Student: How does this 64-residue minibinder sit on its target, a protein phosphatase from Salinigranum?

Starting design: MTKEDKKAIYFFNDQVGSEIGVENMTKEEIKEAYLELVEYPEVTEKQKEFYKYFYEKVIKIKDR

Target: MQRLEGERRERTTVDHVTDSLLVGDADDASDHAALRAEGVTAVLSLTHDSPARPATGYAVLDRPLIDGPRHDAADFATAVDDLRSLLAEGERVLVHCSAGASRSVAVAAAALALVDGVESATALERVSTTRGVSGPHPALADRVRQYVASERVSG

The two are predicted to dock like this:
């Protein structure tokens, strides 16, 4: 007997930080149909193994970032710079890491702080609360503060 | 190797290893990377439990 799933209440587990900025985990990034249904036009992947690329529909940018104190500051900055550029171009972006709890939260918070003109601590709290996590690893929280401060000085 | 084993390796490898990967690290290197994560100032107990869970799974896999 073949059973079709009649009604699925299950949705992608992505969270909307803004209308255009979504955060998720690696499983979310691999669910291409769900991402298209969300209107995602670009994926910023922070994992070291990229999700499978879709046949059509959206771009995938690979910006691997290590969690915790071993991260490279330039890798962090590149990921946030690219996210900010995509958002400025009108893309609807998923930023993701493995669990969606640390790296993607930090990168999204850094972009949000500059896009919305809020303090880095406020952006971290908003993204963390939206995602339902306590926050990124403190080394990445420190990196967010440093990145935002640097961008505001250099203009 | 079980699905859970592969997920633990993938997740921990992604957090501490770069392109080298946990499978190419000694147990001592894995422990050092783990301690840097959890001994960082202001790491919460919830975060320590999260990192510890995957660390212990990876060490058990390396023991096989």
């Amino acid at each position: 007997m073949q059973r079709l799933e009649g009604e699925r209440r299950e949705r992608t587990t992505v969270d909307h930080v803004t209308d255009s900025l979504l955060v998720g985990d690696a499983d979310d990034a691999s669910d291409h149909a769900a991402l298209r249904a969300e209107g995602v036009t670009a994926v910023l992947s922070l994992t070291h193994d990229s999700p499978a690329r879709p046949a059509t529909g959206y771009a995938v940018l690979d910006r691997p970032l290590i969690d915790g104190p071993r991260h490279d500051a330039a890798d962090f900055a590149t990921a946030v710079d690219d996210l900010r550029s995509l958002l400025a171009e009108g893309e609807r972006v998923l930023v993701h890491c493995s669990a969606g709890a640390s790296r993607s939260v930090a990168v999204a918070a850094a972009a949000l702080a500059l896009v919305d003109g809020v303090e880095s601590a406020t952006a971290l709290e908003r993204v963390s609360t939206t995602r339902g996590v306590s926050g990124p690893h403190p080394a990445l929280a420190d990196r967010v503060r440093q990145y935002v401060a640097s961008e505001r000085v250099s203009g | 190797m079980t699905k859970e084993d592969k997920k633990a390796i993938y997740f921990f490898n992604d957090q501490v290893g770069s392109e080298i990967g946990v499978e190419n690290m000694t147990k001592e290197e894995i422990k050092e990377a783990y301690l840097e994560l959890v001994e960082y100032p202001e790491v919460t107990e919830k975060q320590k439990e999260f990192y510890k869970y995957f660390y212990e799974k990876v060490i058990k896999i390396k023991d096989r």

Tutor: All the structures and binding effects here come from computation rather than experiment. On the binder's first helix, Tyr10 rests against target Asp49, and Phe11 against target Ser98 and Ala99. Binder Asp14 forms a salt bridge with target Arg103 and hydrogen bonds with His48 and Ser98, while binder Gln15 pairs backbone to backbone with target Asp67.

On the second helix, Glu36 pairs with target Arg70. The following loop lays Tyr40, Glu42 and Val43 around target Pro138. From the third helix, Gln47 hydrogen-bonds to the backbone of target Gly135 and Pro136, and Tyr51 to target Asp67.

Student: Where does the p.Gln15Met/p.Ile20Lys/p.Glu42Lys mutant land relative to the starting design?

Tutor: Above it in the predictions, so it becomes the running best. Met15 keeps glutamine's backbone bond and packing with target Asp67, using a less polar side chain. Lys42 lies against target Pro138 as glutamate did, and position 20 has no lasting contact either way. Elsewhere, binder Lys7 gains a salt bridge to target Asp27, and binder Tyr10 a hydrogen bond to target Asp49. The first helix may seat better, but no single swap can take the credit.

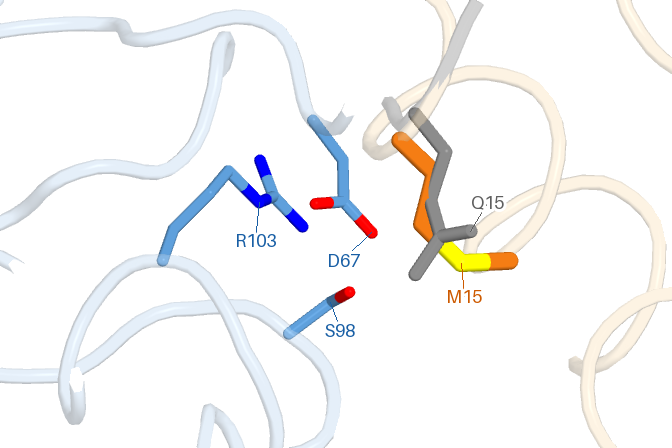
The p.Gln15Met swap, with the old side chain gray, the new one orange, and target Asp67, Ser98 and Arg103 blue. Throughout, dashed lines are the polar contacts of just the one model drawn; the text follows the consensus of the predictions, so the two can differ.

Student: I'm tempted to drop p.Tyr40Glu/p.Gln47Asp from the panel. Would that mean missing a better binder?

Tutor: No, drop it; predicted binding declines sharply. Binder Tyr40 spans target Pro69, His137, Pro138 and Ala139 and hydrogen-bonds to Asp142, whereas glutamate keeps only Pro69 and His137. Binder Asp47 loses glutamine's bonds to the target backbone, plausibly because it is shorter and cannot donate hydrogen bonds.

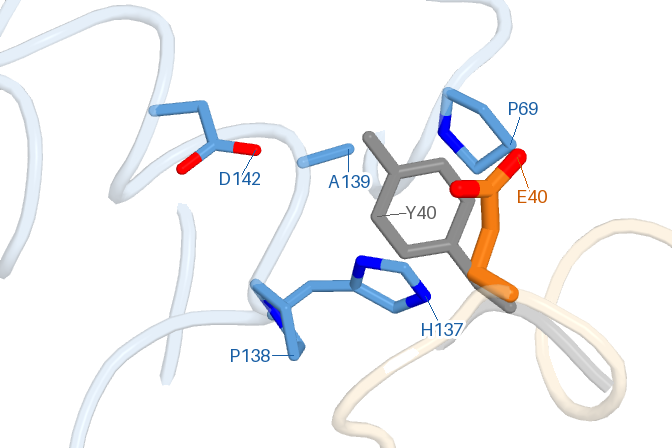
The p.Tyr40Glu swap beside target Pro69, His137, Pro138, Ala139 and Asp142.

Student: Is p.Ala33Asp/p.Val43Gly expected to be affinity-enhancing or affinity-reducing?

Tutor: Expected to be enhancing, and both swaps carry forward. Ala33 hardly reaches target Arg70, but aspartate forms a salt bridge with it. Gly43 gives up valine's packing on target His137 and Pro138, while binder Phe50 settles against target Ala101. The new charge pair is an appealing explanation, though this mutant doesn't isolate it.

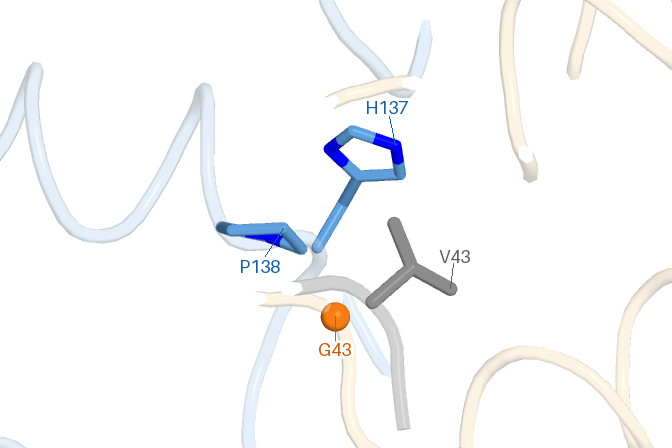
The p.Val43Gly swap beside target His137 and Pro138.

Student: Can I order p.Tyr10Arg/p.Met15His/p.Glu36Asp without worrying about losing binding?

Tutor: No, binding is predicted to drop steeply. Arg10 loses tyrosine's contacts with target Ala26 and Asp49, and His15 loses the backbone bond to target Asp67, although Asp36 still pairs with target Arg70. The binder shifts, and its Lys7 and Phe11 lose contacts too, suggesting that the first helix is unseated.

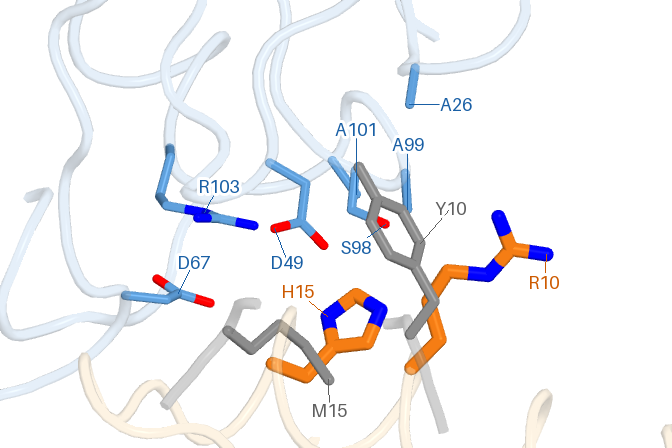
The p.Tyr10Arg/p.Met15His swaps near target Ala26, Asp49, Asp67 and Ser98.

Student: Where does p.Gln47Asp/p.Tyr51Phe land relative to the running best?

Tutor: Far below it, with no reliable placement predicted, so the new contacts are unknown. The swaps remove the binder amide that bonds to target Gly135 and Pro136 and the hydroxyl that bonds to target Asp67. That probably loosens the third helix's hold.

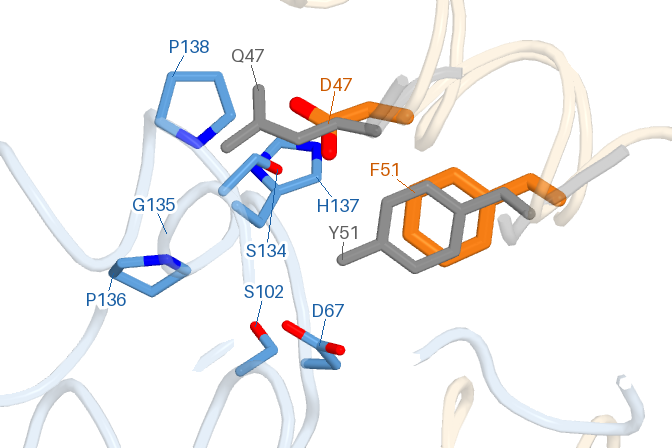
The p.Gln47Asp/p.Tyr51Phe swaps near target Asp67, Gly135, Pro136 and His137.

Student: Would I miss a better binder by dropping p.Phe11Tyr/p.Lys46Pro/p.Tyr51Arg?

Tutor: No, computed binding is much weaker. Arg51 replaces tyrosine's hydrogen bond to target Asp67 with a salt bridge and also bonds to target Ser102, while Pro46 rests on target Ser134. But Tyr11 loses phenylalanine's contact with target Ala99, and binder Tyr40 loses its bond to target Asp142. An attractive new salt bridge need not improve the whole interface.

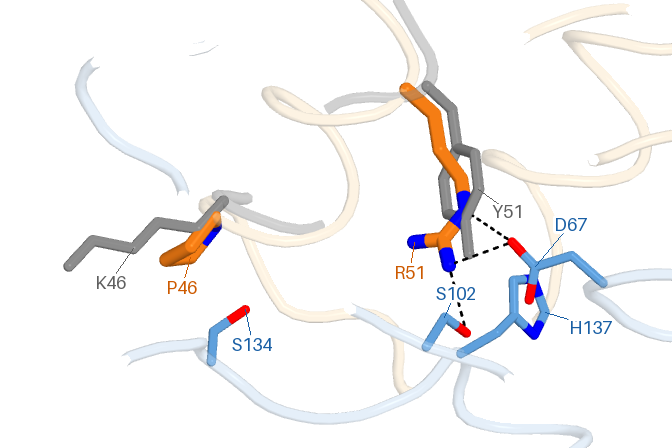
The p.Lys46Pro/p.Tyr51Arg swaps near target Asp67, Ser102, Ser134 and His137.

Student: Should p.Phe11Ile enhance or reduce affinity?

Tutor: It is expected to enhance it, and it joins the running best. Isoleucine lies against target Ser98 and Ala99 just as phenylalanine does, so the contacts alone don't explain the gain. A compact, branched hydrophobic side chain may fit these small residues better than a ring.

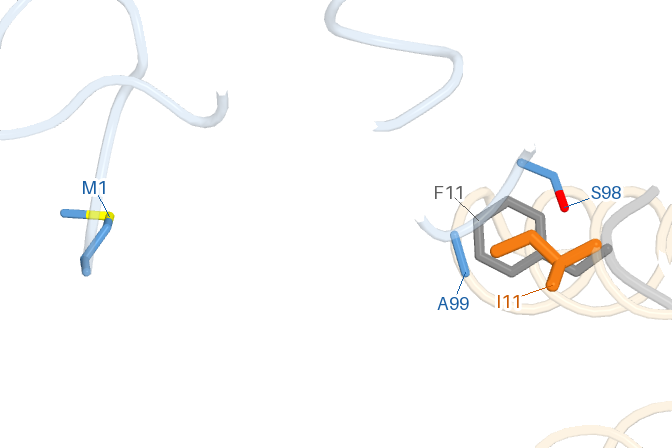
The p.Phe11Ile swap beside target Met1, Ser98 and Ala99.

Student: Can I order p.Met15Arg/p.Lys42Arg/p.Tyr51Val without risking binding?

Tutor: No, predicted binding falls heavily, and the mutant has no dependable docked position. Binder Lys42 only grazes target Pro138, so the other swaps are likelier causes. Val51 lacks the ring and hydroxyl that meet target His137 and Asp67, and Arg15 would bring positive charge near target Arg103.

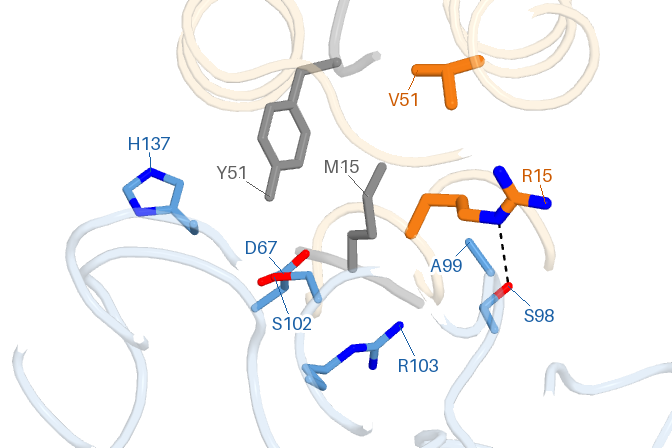
The p.Met15Arg/p.Tyr51Val swaps near target Asp67, Arg103 and His137.

Student: Where does p.Gly43Leu/p.Gln47Asp/p.Tyr51Phe land against the running best?

Tutor: Below it, as modelled. Leu43 adds packing on target His137 and Pro138. However, Asp47 trades the bonds to target Gly135 and Pro136 for one to Ser134, and Phe51 keeps target His137 but loses Asp67. This pair of swaps again accompanies a decline, which suggests that the original hydrogen bonding matters.

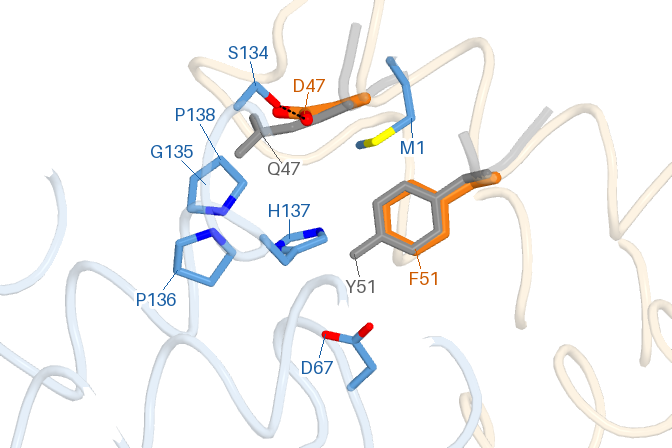
The p.Gln47Asp/p.Tyr51Phe swaps near target Asp67, Ser134, Gly135, Pro136 and His137.

Student: I'm inclined to leave out p.Asp33Asn/p.Tyr40Trp/p.Gly43Tyr. Would I be passing up a better binder?

Tutor: No, predicted binding declines. Trp40 covers the same patch as tyrosine but lacks its hydrogen bond to target Asp142. Asn33 turns the salt bridge with target Arg70 into a hydrogen bond. Tyr43 adds contacts with target His137 and Pro138, yet filling that space again brings no net gain.

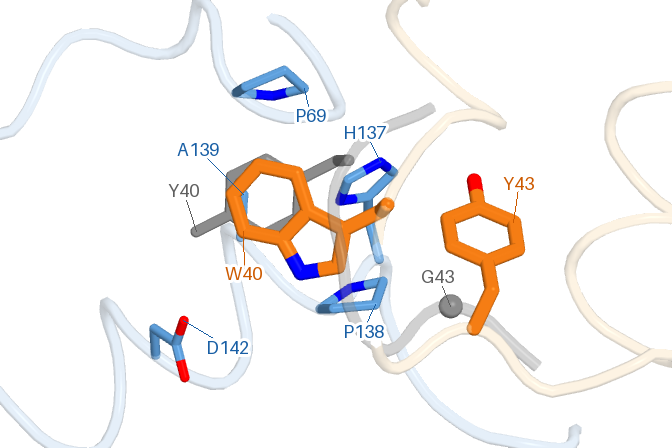
The p.Tyr40Trp/p.Gly43Tyr swaps near target Pro69, His137, Pro138 and Asp142.

Student: Is p.Asp33Asn/p.Glu36Asp expected to raise or lower affinity?

Tutor: Expected to do neither, so the running best stays. Asn33 hydrogen-bonds to target Arg70, and the shorter Asp36 keeps its salt bridge there while losing packing on target Pro69 and Arg70. This region seems tolerant, which points toward binder position 40 or 43 as the previous mutant's problem.

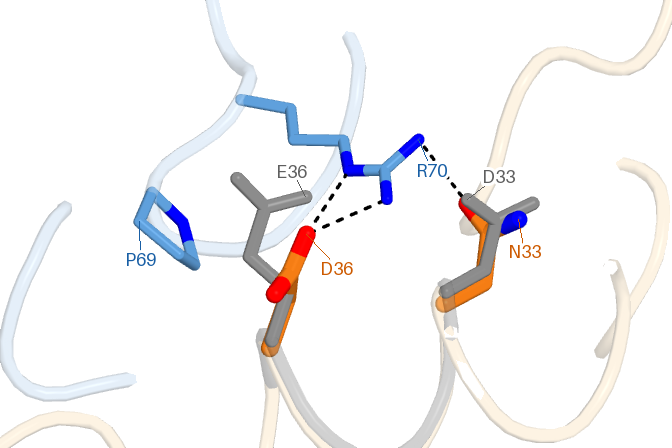
The p.Asp33Asn/p.Glu36Asp swaps beside target Pro69 and Arg70.

Student: Can I order p.Met15Lys/p.Val38Ile/p.Gly43Val and count on keeping binding?

Tutor: No, a large loss is predicted. Lys15 gains a salt bridge to target Asp67 but loses the backbone bond and sits near target Arg103, which may repel it. Binder Tyr10 loses its bond to target Asp49, and binder Ile11 comes off target Ser98 and Ala99. Val43 adds packing on target His137 and Pro138, while position 38 stays out of the interface.

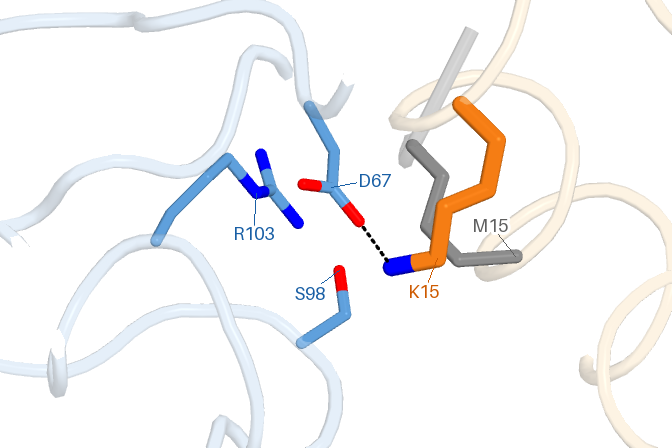
The p.Met15Lys swap beside target Asp67, Ser98 and Arg103.

Student: How does p.Asp14Phe/p.Leu37Phe compare with the running best?

Tutor: It lands far below in the predictions, without a trustworthy bound structure. Binder Asp14 ties together target His48, Ser98 and Arg103, and a phenyl ring offers neither its charge nor its side-chain hydrogen bonds. Binder Leu37 bonds to target His137 through its backbone, so position 14 is the stronger suspect, though unproven.

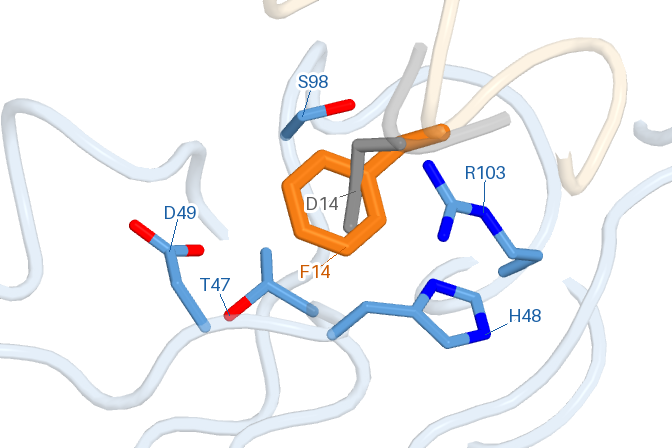
The p.Asp14Phe swap, laid onto the earlier design's pose, near target Thr47, His48, Asp49, Ser98 and Arg103.

Student: If I cut p.Asp14Thr/p.Val16Ala/p.Gly17Tyr from the panel, do I miss a better binder?

Tutor: No, modelled binding is far poorer, and the placement is again uncertain. Thr14 is polar but cannot form the salt bridge to target Arg103. Binder Val16 and Gly17 only skim the target near Ile66, although a tyrosine replacing that glycine could also crowd the site or strain the loop.

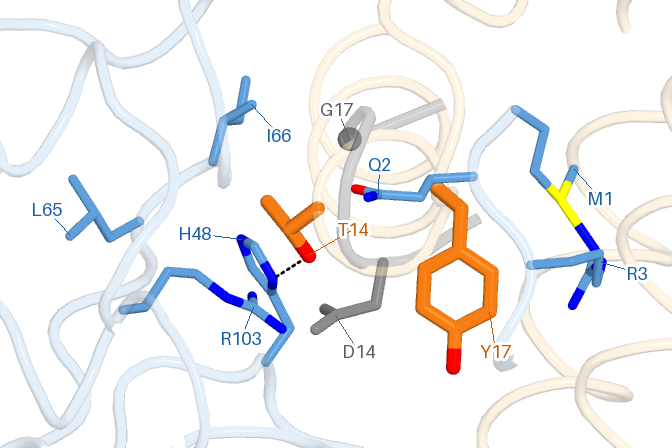
The p.Asp14Thr/p.Gly17Tyr swaps near target His48, Ile66 and Arg103.

Student: Is p.Met15Tyr expected to be affinity-enhancing or affinity-reducing?

Tutor: Expected to be strongly reducing. Tyrosine keeps both the backbone bond and the packing with target Asp67, so the contacts don't account for it. Perhaps a rigid ring fits this spot less well than flexible methionine.

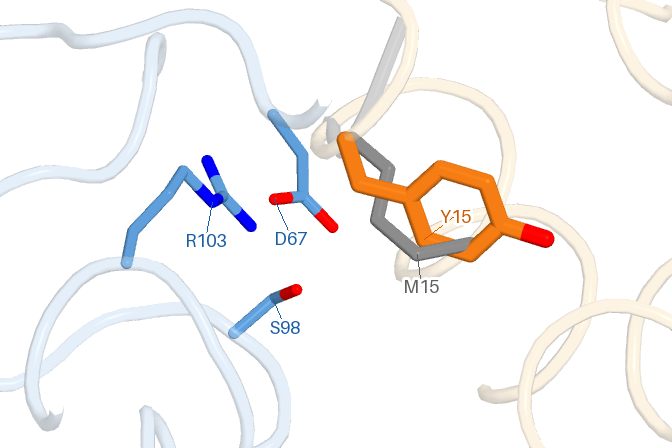
The p.Met15Tyr swap beside target Asp67, Ser98 and Arg103.

Student: Can I order p.Lys46Glu without worrying about losing binding?

Tutor: Yes, predicted binding holds steady, though the swap isn't carried forward. Lysine brushes target Ser134, and glutamate rests against it more fully. Charge seems to matter little beside this neutral residue.

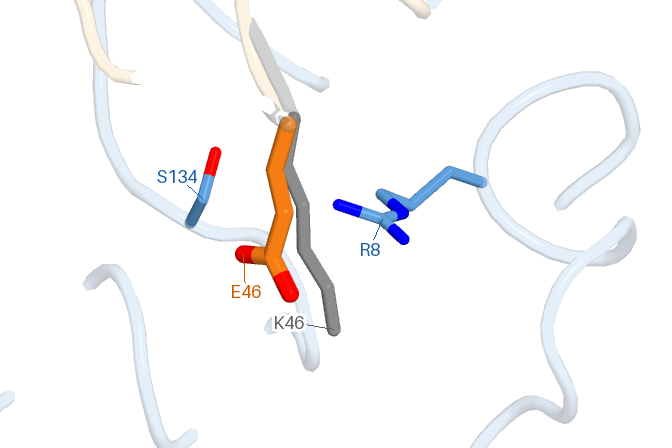
The p.Lys46Glu swap near target Arg8 and Ser134.

Student: Which design comes out best overall?

Tutor: The one carrying p.Phe11Ile/p.Gln15Met/p.Ile20Lys/p.Ala33Asp/p.Glu42Lys/p.Val43Gly. It is predicted to be far better than the start, with a confidently modelled interface.

Final design: MTKEDKKAIYIFNDMVGSEKGVENMTKEEIKEDYLELVEYPKGTEKQKEFYKYFYEKVIKIKDR

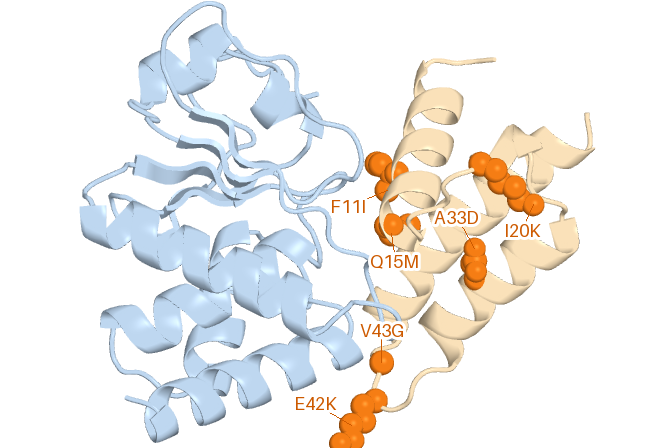
The whole final complex, with the target pale blue, the binder pale orange, and side chains that differ from the start as orange spheres.

Student: So what does this target want from a binder?

Tutor: On the first helix, the predictions favor Asp14 facing target His48, Ser98 and Arg103, with Tyr10 against target Asp49, a compact hydrophobic Ile11 on target Ser98 and Ala99, and a flexible, neutral Met15 beside target Asp67. Further along, they favor side chains that donate hydrogen bonds: Tyr40 to target Asp142, Gln47 to the backbone of target Gly135 and Pro136, and Tyr51 to target Asp67, with both rings against target His137.

Acidic residues at binder positions 33 and 36 suit target Arg70, with room for conservative changes. Glycine suffices at 43, and 46 accepts either charge. The predictions argue against rings or positive charges at 15, replacing Asp14, and giving up the tyrosines or Gln47 for new contacts elsewhere. The evidence is most direct at 11, 15 and 46, where single swaps isolate the effect; the rest is inferred from swaps made together.